Side-chain recognition between a minibinder and a DUF1320 protein

The target was a DUF1320 domain-containing protein from Chloroflexota, and the sequence used may represent one domain of it.

Target sequence: MAILSVADFDSIRKAIDLDLAANDLPDTVIGLDVFLGSAEREVIARYPDAESETGDDLQRIKAAAIYLTAARIAPTVVRKTSINIQTRDSSYSKPAFDGQKRAAELRSLADTELNEVIQPSATAPTRPTMFAVASGTRGR

The binder was a helical miniprotein of 72 residues.

Starting binder sequence: SEIAKAIEAMILREYPDDAEFILFNVMWFLDNNSDYSEAGIEEFVSGFSEDEAEELRDALRKAVAIIEELNQ

In silico complex, binder last:
Amino acid sequence: MAILSVADFDSIRKAIDLDLAANDLPDTVIGLDVFLGSAEREVIARYPDAESETGDDLQRIKAAAIYLTAARIAPTVVRKTSINIQTRDSSYSKPAFDGQKRAAELRSLADTELNEVIQPSATAPTRPTMFAVASGTRGR
Amino acid sequence: SEIAKAIEAMILREYPDDAEFILFNVMWFLDNNSDYSEAGIEEFVSGFSEDEAEELRDALRKAVAIIEELNQ
């Protein structure tokens, strides 16, 4: 695991938004290369320095990896193995869980986290163009 | 592990259109059961549609064969 650890797997379960317990979505399933491995490779492909970050940027990178892992799993999780969840849902006659829609939402959340690391809006200098202008000799 | 990687590779190769669904359920079954009898497989797949159950049954038998081969 390049970015996440087993300690993050409950966050992946929660991100799917189906009240999943470990026996609904085991660590061994989350840790599959098609899910966790692919999600981490996607983060690193978009931000090559991901493994060397610290602080708030690291937390955003972890959040992005969590969301992308959950996005890969969500379309497949609502099958036979979620009988108890289906029973609760049928009692309220609410719309069925849409794994493809949840995956799209999770990818959007991951994009937001990664964009804040790549192009931080909250830490932008007061005058970013002023720094470029102050070093304008490189544009001679 | 070697066994998990072999199963994942087999499923990606043999079920390319449905690999994530098949892999999720195969690995779930293997993690949640202590033996891999035909009766246990049949009980597990009985909760899926007829077409899904047929595909999962086929994949589970192949995964069990990999486990048995690599555990020799």

The site on the target combined loop residues N23, D24, L25, P26 and L32 with helical residues T28, V29, D33, V34, F35, I73, T76, V77, R79, K80 and S82. It thus offered a nonpolar patch along with acidic and basic groups. All structures were computed, and each change in binding reflects how a predictive model judged that mutant's interface, with nothing measured. Every mutation was made in the binder, and each mutant was compared with the baseline, the best design up to that point.

1. With M27S and D31W, the complex was predicted to be far less stable. In the binder's second helix, M27 had rested on target L32, while D31 had lain against target P26 and hydrogen-bonded to T28. The mutant had no reliable pose. Serine offers little nonpolar surface, and tryptophan is a bulky substitute for a carboxylate, so either could have been responsible.

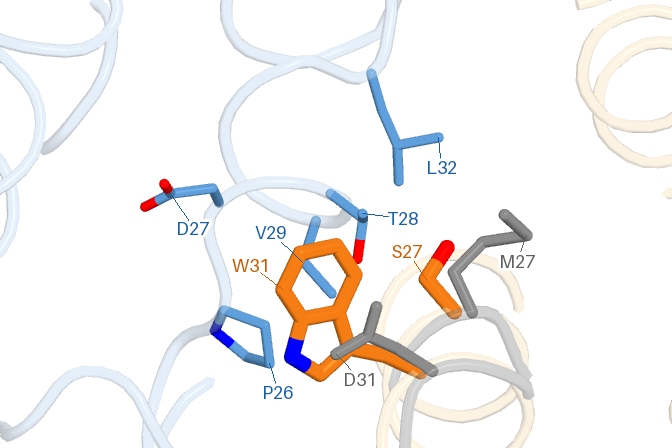
D31W and M27S, laid onto the earlier design's pose near target P26, T28 and L32, with old side chains gray, new ones orange and target residues blue. Here and below, any dashes link polar atoms that lie close in one sampled model; the text goes by what most predictions agree on, which may be fewer bonds.

2. The computed verdict on E20G and F44V was greatly reduced binding. Binder E20, in the second helix, had packed against target V34 and F35, whereas F44, in the third, had only grazed target K80. No dependable complex emerged. Glycine removes the packing side chain and tends to loosen a helix, although shrinking F44 might also have disturbed the binder's fold.

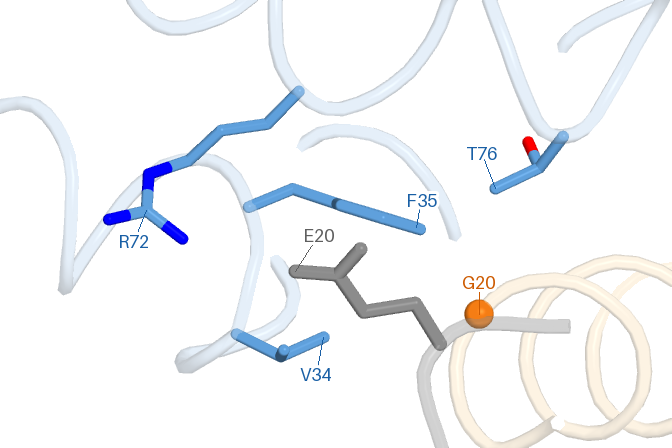
E20G near target V34, F35, R72 and T76.

3. After E8W and D31T, the binder was expected to hold the target far more loosely than the baseline did. From the first helix, E8 had hydrogen-bonded to the backbone of target D33 and V34, despite the nearby negative charge of D33. Tryptophan cannot accept such bonds, and threonine might not preserve the bond from binder position 31 to target T28. The placement of the mutant was uncertain, and the two effects could not be separated.

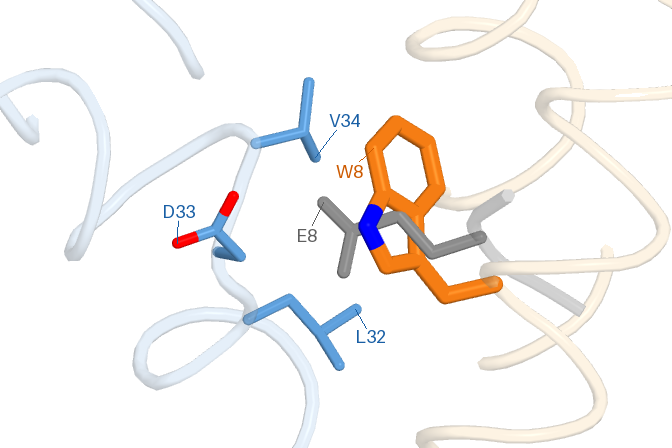
E8W beside target L32, D33 and V34.

4. For M27I and G47E, modelled binding improved. Methionine had contacted only target L32, but isoleucine reached T28 and V29 as well. In the binder's third helix, E47 brushed target K80, where glycine had made no steady contact. The branched side chain may have fitted the patch better, and glutamate may have steadied its helix, though neither was tested alone. Both mutations entered the baseline.

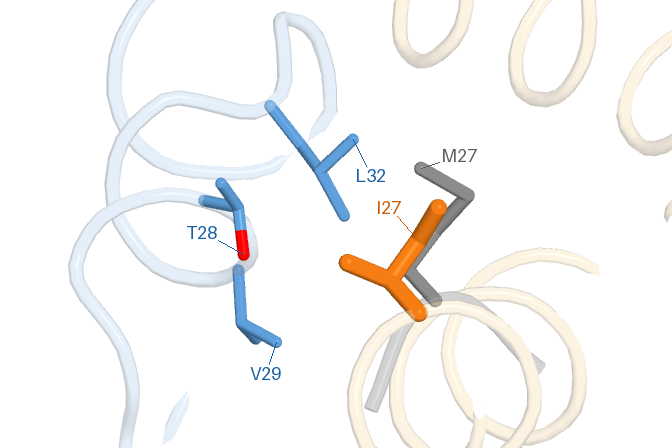
M27I against target T28, V29 and L32.

5. Under L23F, predicted affinity fell sharply. Binder L23, in the second helix, had packed against target L32 and V34, and with phenylalanine there the binder could not be placed with confidence. Since both side chains are hydrophobic, the likely difficulty was fitting a larger, rigid ring into the space.

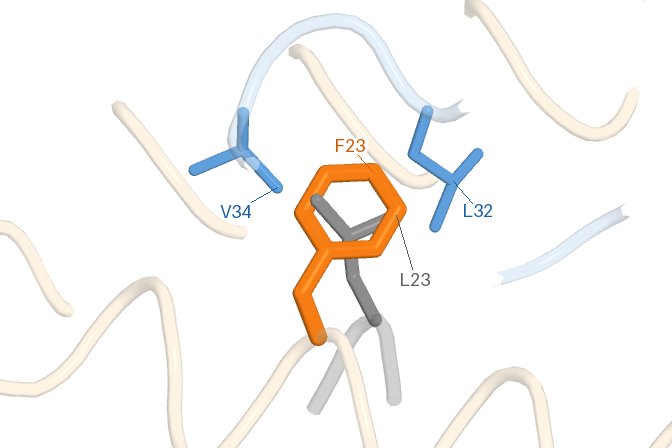
L23F beside target L32 and V34.

6. Once the binder acquired E8R and F21Y, the modelled complex was much less stable. Binder E8 now lay against target L32 and D33 while keeping its backbone hydrogen bonds, and F21, in the second helix, only skimmed target T76. The mutant lacked a convincing pose. Arginine might seem a natural partner for target D33, but it cannot accept bonds from backbone NH groups as glutamate can. This was a plausible cause, although F21Y could have contributed.

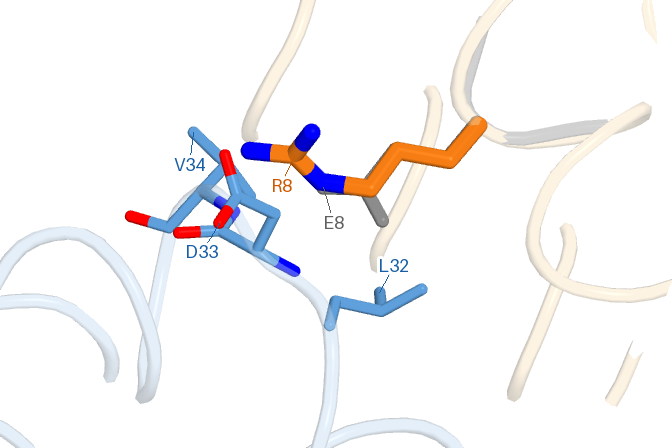
E8R, laid onto the earlier design's pose, near target L32, D33 and V34.

7. The prediction for I27V and N32T was reduced binding. Valine retained the contacts of isoleucine with target T28, V29 and L32. Binder N32, in the second helix, had hydrogen-bonded to the backbone of target N23, whereas threonine found no lasting partner. Binder E8 also lost its packing on target L32. The missing hydrogen bond offered one explanation, but the smaller valine could not be excluded.

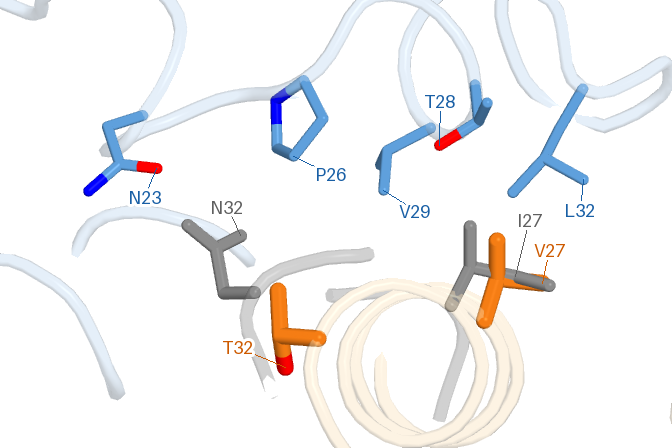
I27V and N32T with target N23, P26, T28, V29 and L32.

8. After E8Y, the predicted hold on the target was far weaker than that of the baseline. No trustworthy pose remained to replace the one in which glutamate had bonded to the backbone of target D33 and V34. As a single mutation, this tied the loss to binder position 8. Together with the tryptophan and arginine mutants, it suggested that the carboxylate's hydrogen bonds were worth more than relief from a neighbouring like charge.

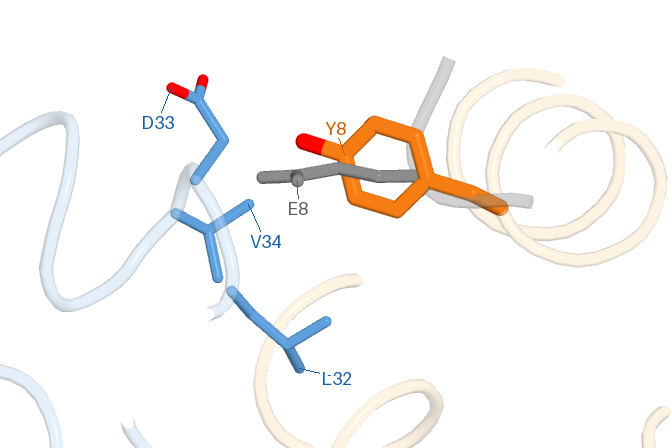
E8Y near target L32, D33 and V34.

9. With E20P and F24W, computed binding worsened greatly. Binder F24, in the second helix, had been surrounded by target L25, V29, F35, I73, T76 and V77, while E20 had rested on target V34 and F35. The mutant's position was unresolved. A pocket that closely encloses phenylalanine may have no room for tryptophan, though the simultaneous proline substitution left the cause open.

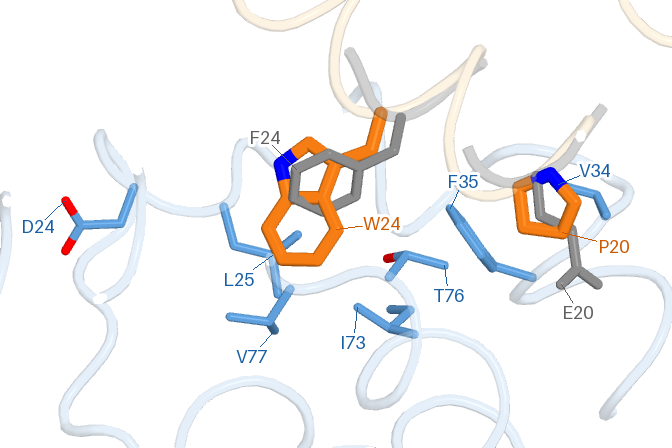
F24W and E20P among target L25, V34, F35, I73, T76 and V77.

10. Under F21H, predicted affinity held about steady. The binder's phenylalanine had made only slight contact with target T76, whereas histidine packed against target R79 and hydrogen-bonded to it. The new bond brought no evident gain, perhaps because an exposed polar contact must compete with water. The baseline kept F21.

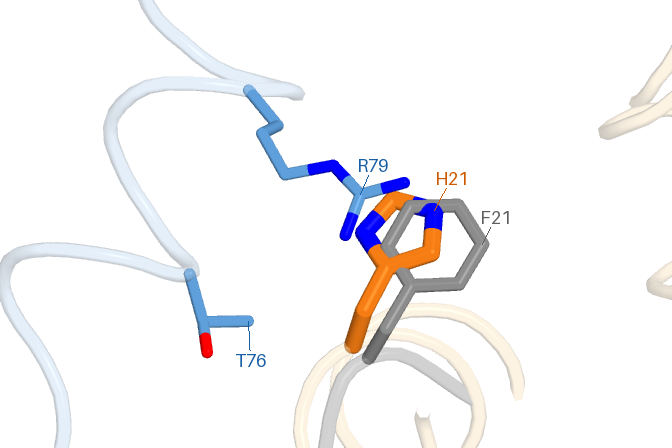
F21H near target T76 and R79.

11. Given E8R and I27T, the complex was expected to be far less stable, and it had no well-defined pose. Arginine again removed the binder carboxylate that had engaged the backbone of target D33 and V34. Threonine kept the branching of isoleucine but introduced a hydroxyl where the binder had packed on target T28, V29 and L32. Either change could have been costly.

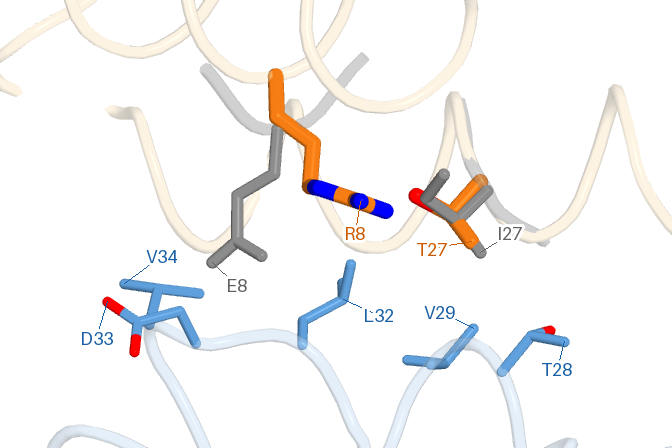
I27T and E8R with target T28, V29, L32, D33 and V34.

12. For E20L and I27M, the modelled verdict was much weaker binding. Leucine might have been expected to suit target V34 and F35, against which binder E20 had packed, yet no credible pose was found. Methionine restored the starting residue, which had touched fewer target residues than isoleucine but had been compatible with a bound pose. That cast some suspicion on leucine, although the old contacts did not explain so large a loss.

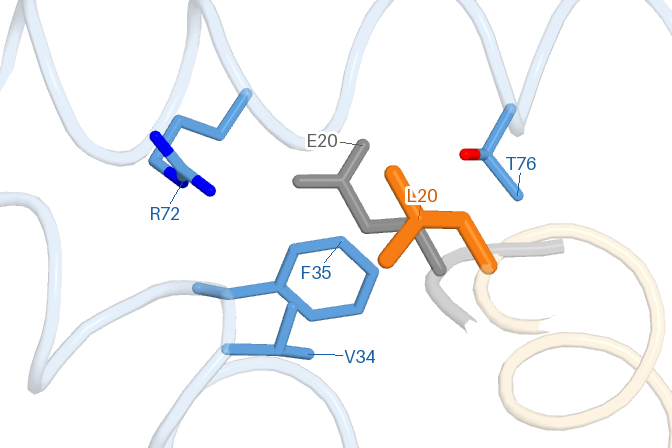
E20L near target V34, F35, R72 and T76.

13. After E20P and I27V, the binder was predicted to hold the target more tightly than the baseline did. Proline still packed on target V34 and F35, and valine on target T28, V29 and L32, so the contacts alone did not account for the gain. Proline, which is often tolerated near the start of a helix, may have supplied a compact, rigid surface. Both mutations were carried forward. Their success together pointed to F24W and N32T as the likelier liabilities in mutants 9 and 7, without proving it.

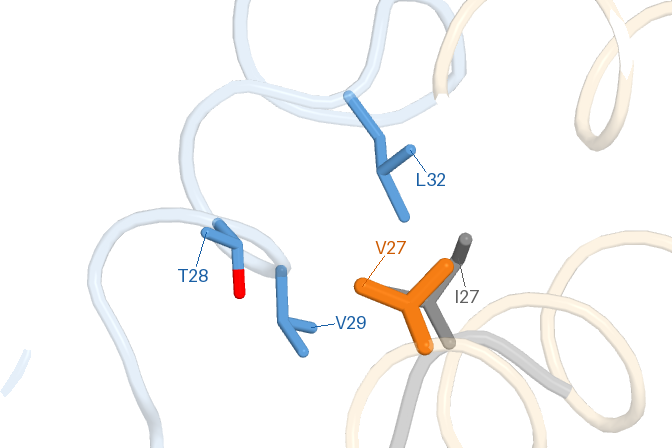
I27V against target T28, V29 and L32.

14. With L23A, computed binding improved greatly. Leucine had packed against target L32 and V34, whereas alanine touched them only lightly, and binder E8 gained packing against target V34. Taken with the loss under L23F, this suggested that bulk at binder position 23 hindered the fit and that a methyl group let its neighbours settle onto the target. The mutant became the baseline.

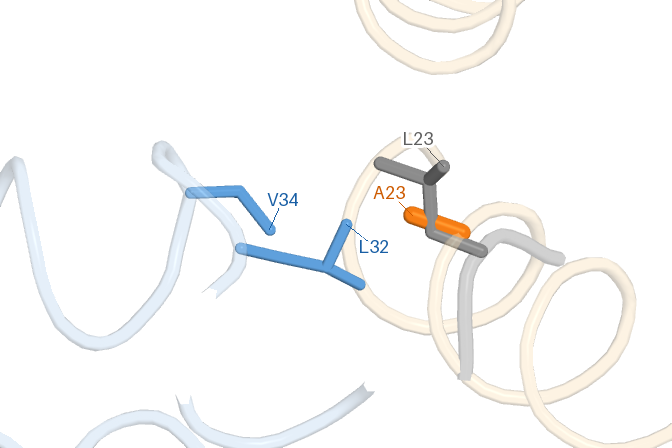
L23A beside target L32 and V34.

15. Under N32Y and E52Q, predicted affinity dropped steeply. Binder N32 had by then been only lightly touching target N23 and P26. Tyrosine packed on both and hydrogen-bonded to the backbone of target A22 and N23. In the fourth helix, however, neutral Q52 lost the salt bridge that E52 had made with target R79. Packing of binder E8 on target V34 and of binder D31 on target T28 also disappeared. The lost charge pair, or a shift imposed by tyrosine, may have outweighed the added contacts.

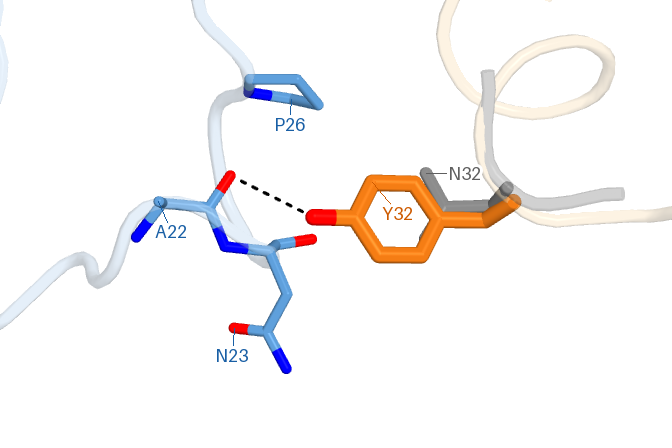
N32Y with target A22, N23 and P26.

16. When the binder acquired A4V and E54R, the modelled complex became more stable. In the first helix, V4 just reached target L32, with which alanine had made no steady contact. Position 54, in the fourth helix, had no lasting contact with the target before or after. A little extra nonpolar surface may have helped, as may a less negative binder facing an acidic target, but the contributions were not separated. Both mutations joined the baseline.

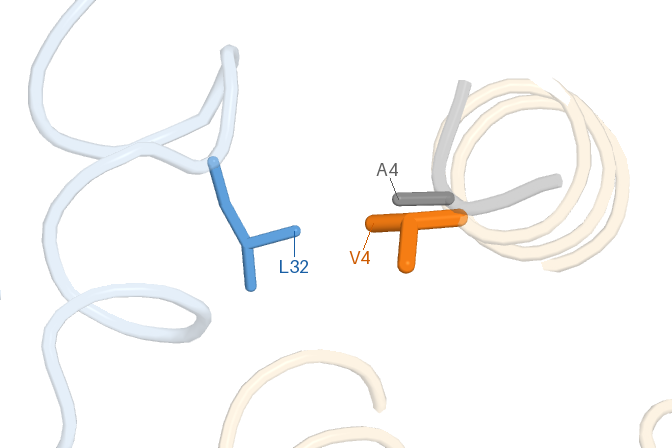
A4V near target L32.

17. The computed verdict on V4F was reduced binding. Phenylalanine lost even the light contact that valine had made with target L32, and binder D31 ceased to pack on target P26. The larger ring apparently could not occupy the same spot and may have shifted the binder slightly.

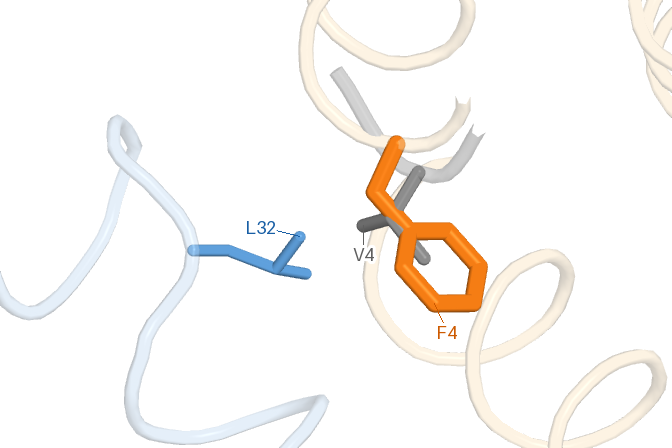
V4F near target L32.

18. After E8R and W28Y, the expected grip on the target was far looser than that of the baseline. Binder W28, in the second helix, had packed on target P26 and hydrogen-bonded to the backbone of target N23 and D24. Tyrosine places its hydrogen-bond donor differently and might not reproduce that arrangement. The mutant gave no reliable pose, but neither had any other carrying E8R, so the cost of W28Y itself remained unknown.

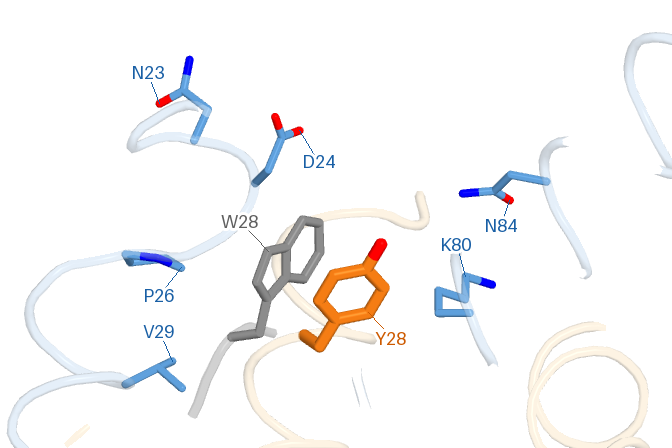
W28Y with target N23, D24, P26 and V29.

The best design overall was mutant 16, which differed from the start by A4V, E20P, L23A, M27V, G47E and E54R. It was predicted to bind far better than the starting design, with a confidently modelled interface.

Final binder sequence: SEIVKAIEAMILREYPDDAPFIAFNVVWFLDNNSDYSEAGIEEFVSEFSEDEARELRDALRKAVAIIEELNQ

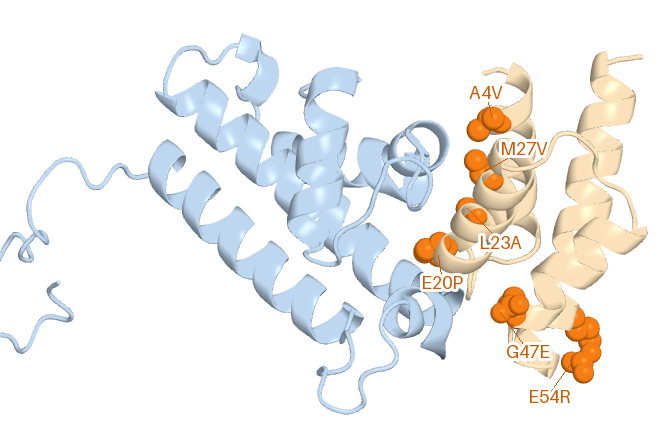
The whole final complex, with the target pale blue, the binder pale orange and the side chains that differ from the start shown as orange spheres.

The predictions favored an interface built around the binder's second helix. F24 filled the pocket formed by target L25, V29, F35, I73, T76 and V77. Compact nonpolar side chains flanked it, with proline at binder position 20 against target V34 and F35, and a branched residue at position 27 against target T28, V29 and L32. The clearest single gain came from alanine at binder position 23, and valine was preferred to phenylalanine at position 4.

Around this core, the favored design kept specific polar contacts. Binder E8 bonded to the backbone of target D33 and V34, binder W28 to the backbone of target N23 and D24, and binder D31 to target T28. Binder D18 and E52 formed salt bridges with target R79, while binder F21 and F48 packed on target R79 and K80, respectively. Histidine served about equally well at position 21.

The predictions argued most directly against replacing binder E8 and against aromatic bulk at positions 4 and 23. Enlarging F24, placing a polar residue at position 27, using glycine or leucine at position 20, altering W28, D31 or N32, and neutralizing E52 all accompanied predicted losses, but only in paired mutations. Overall, the models favored modestly sized side chains around a single buried phenylalanine, with the backbone hydrogen bonds and salt bridges preserved.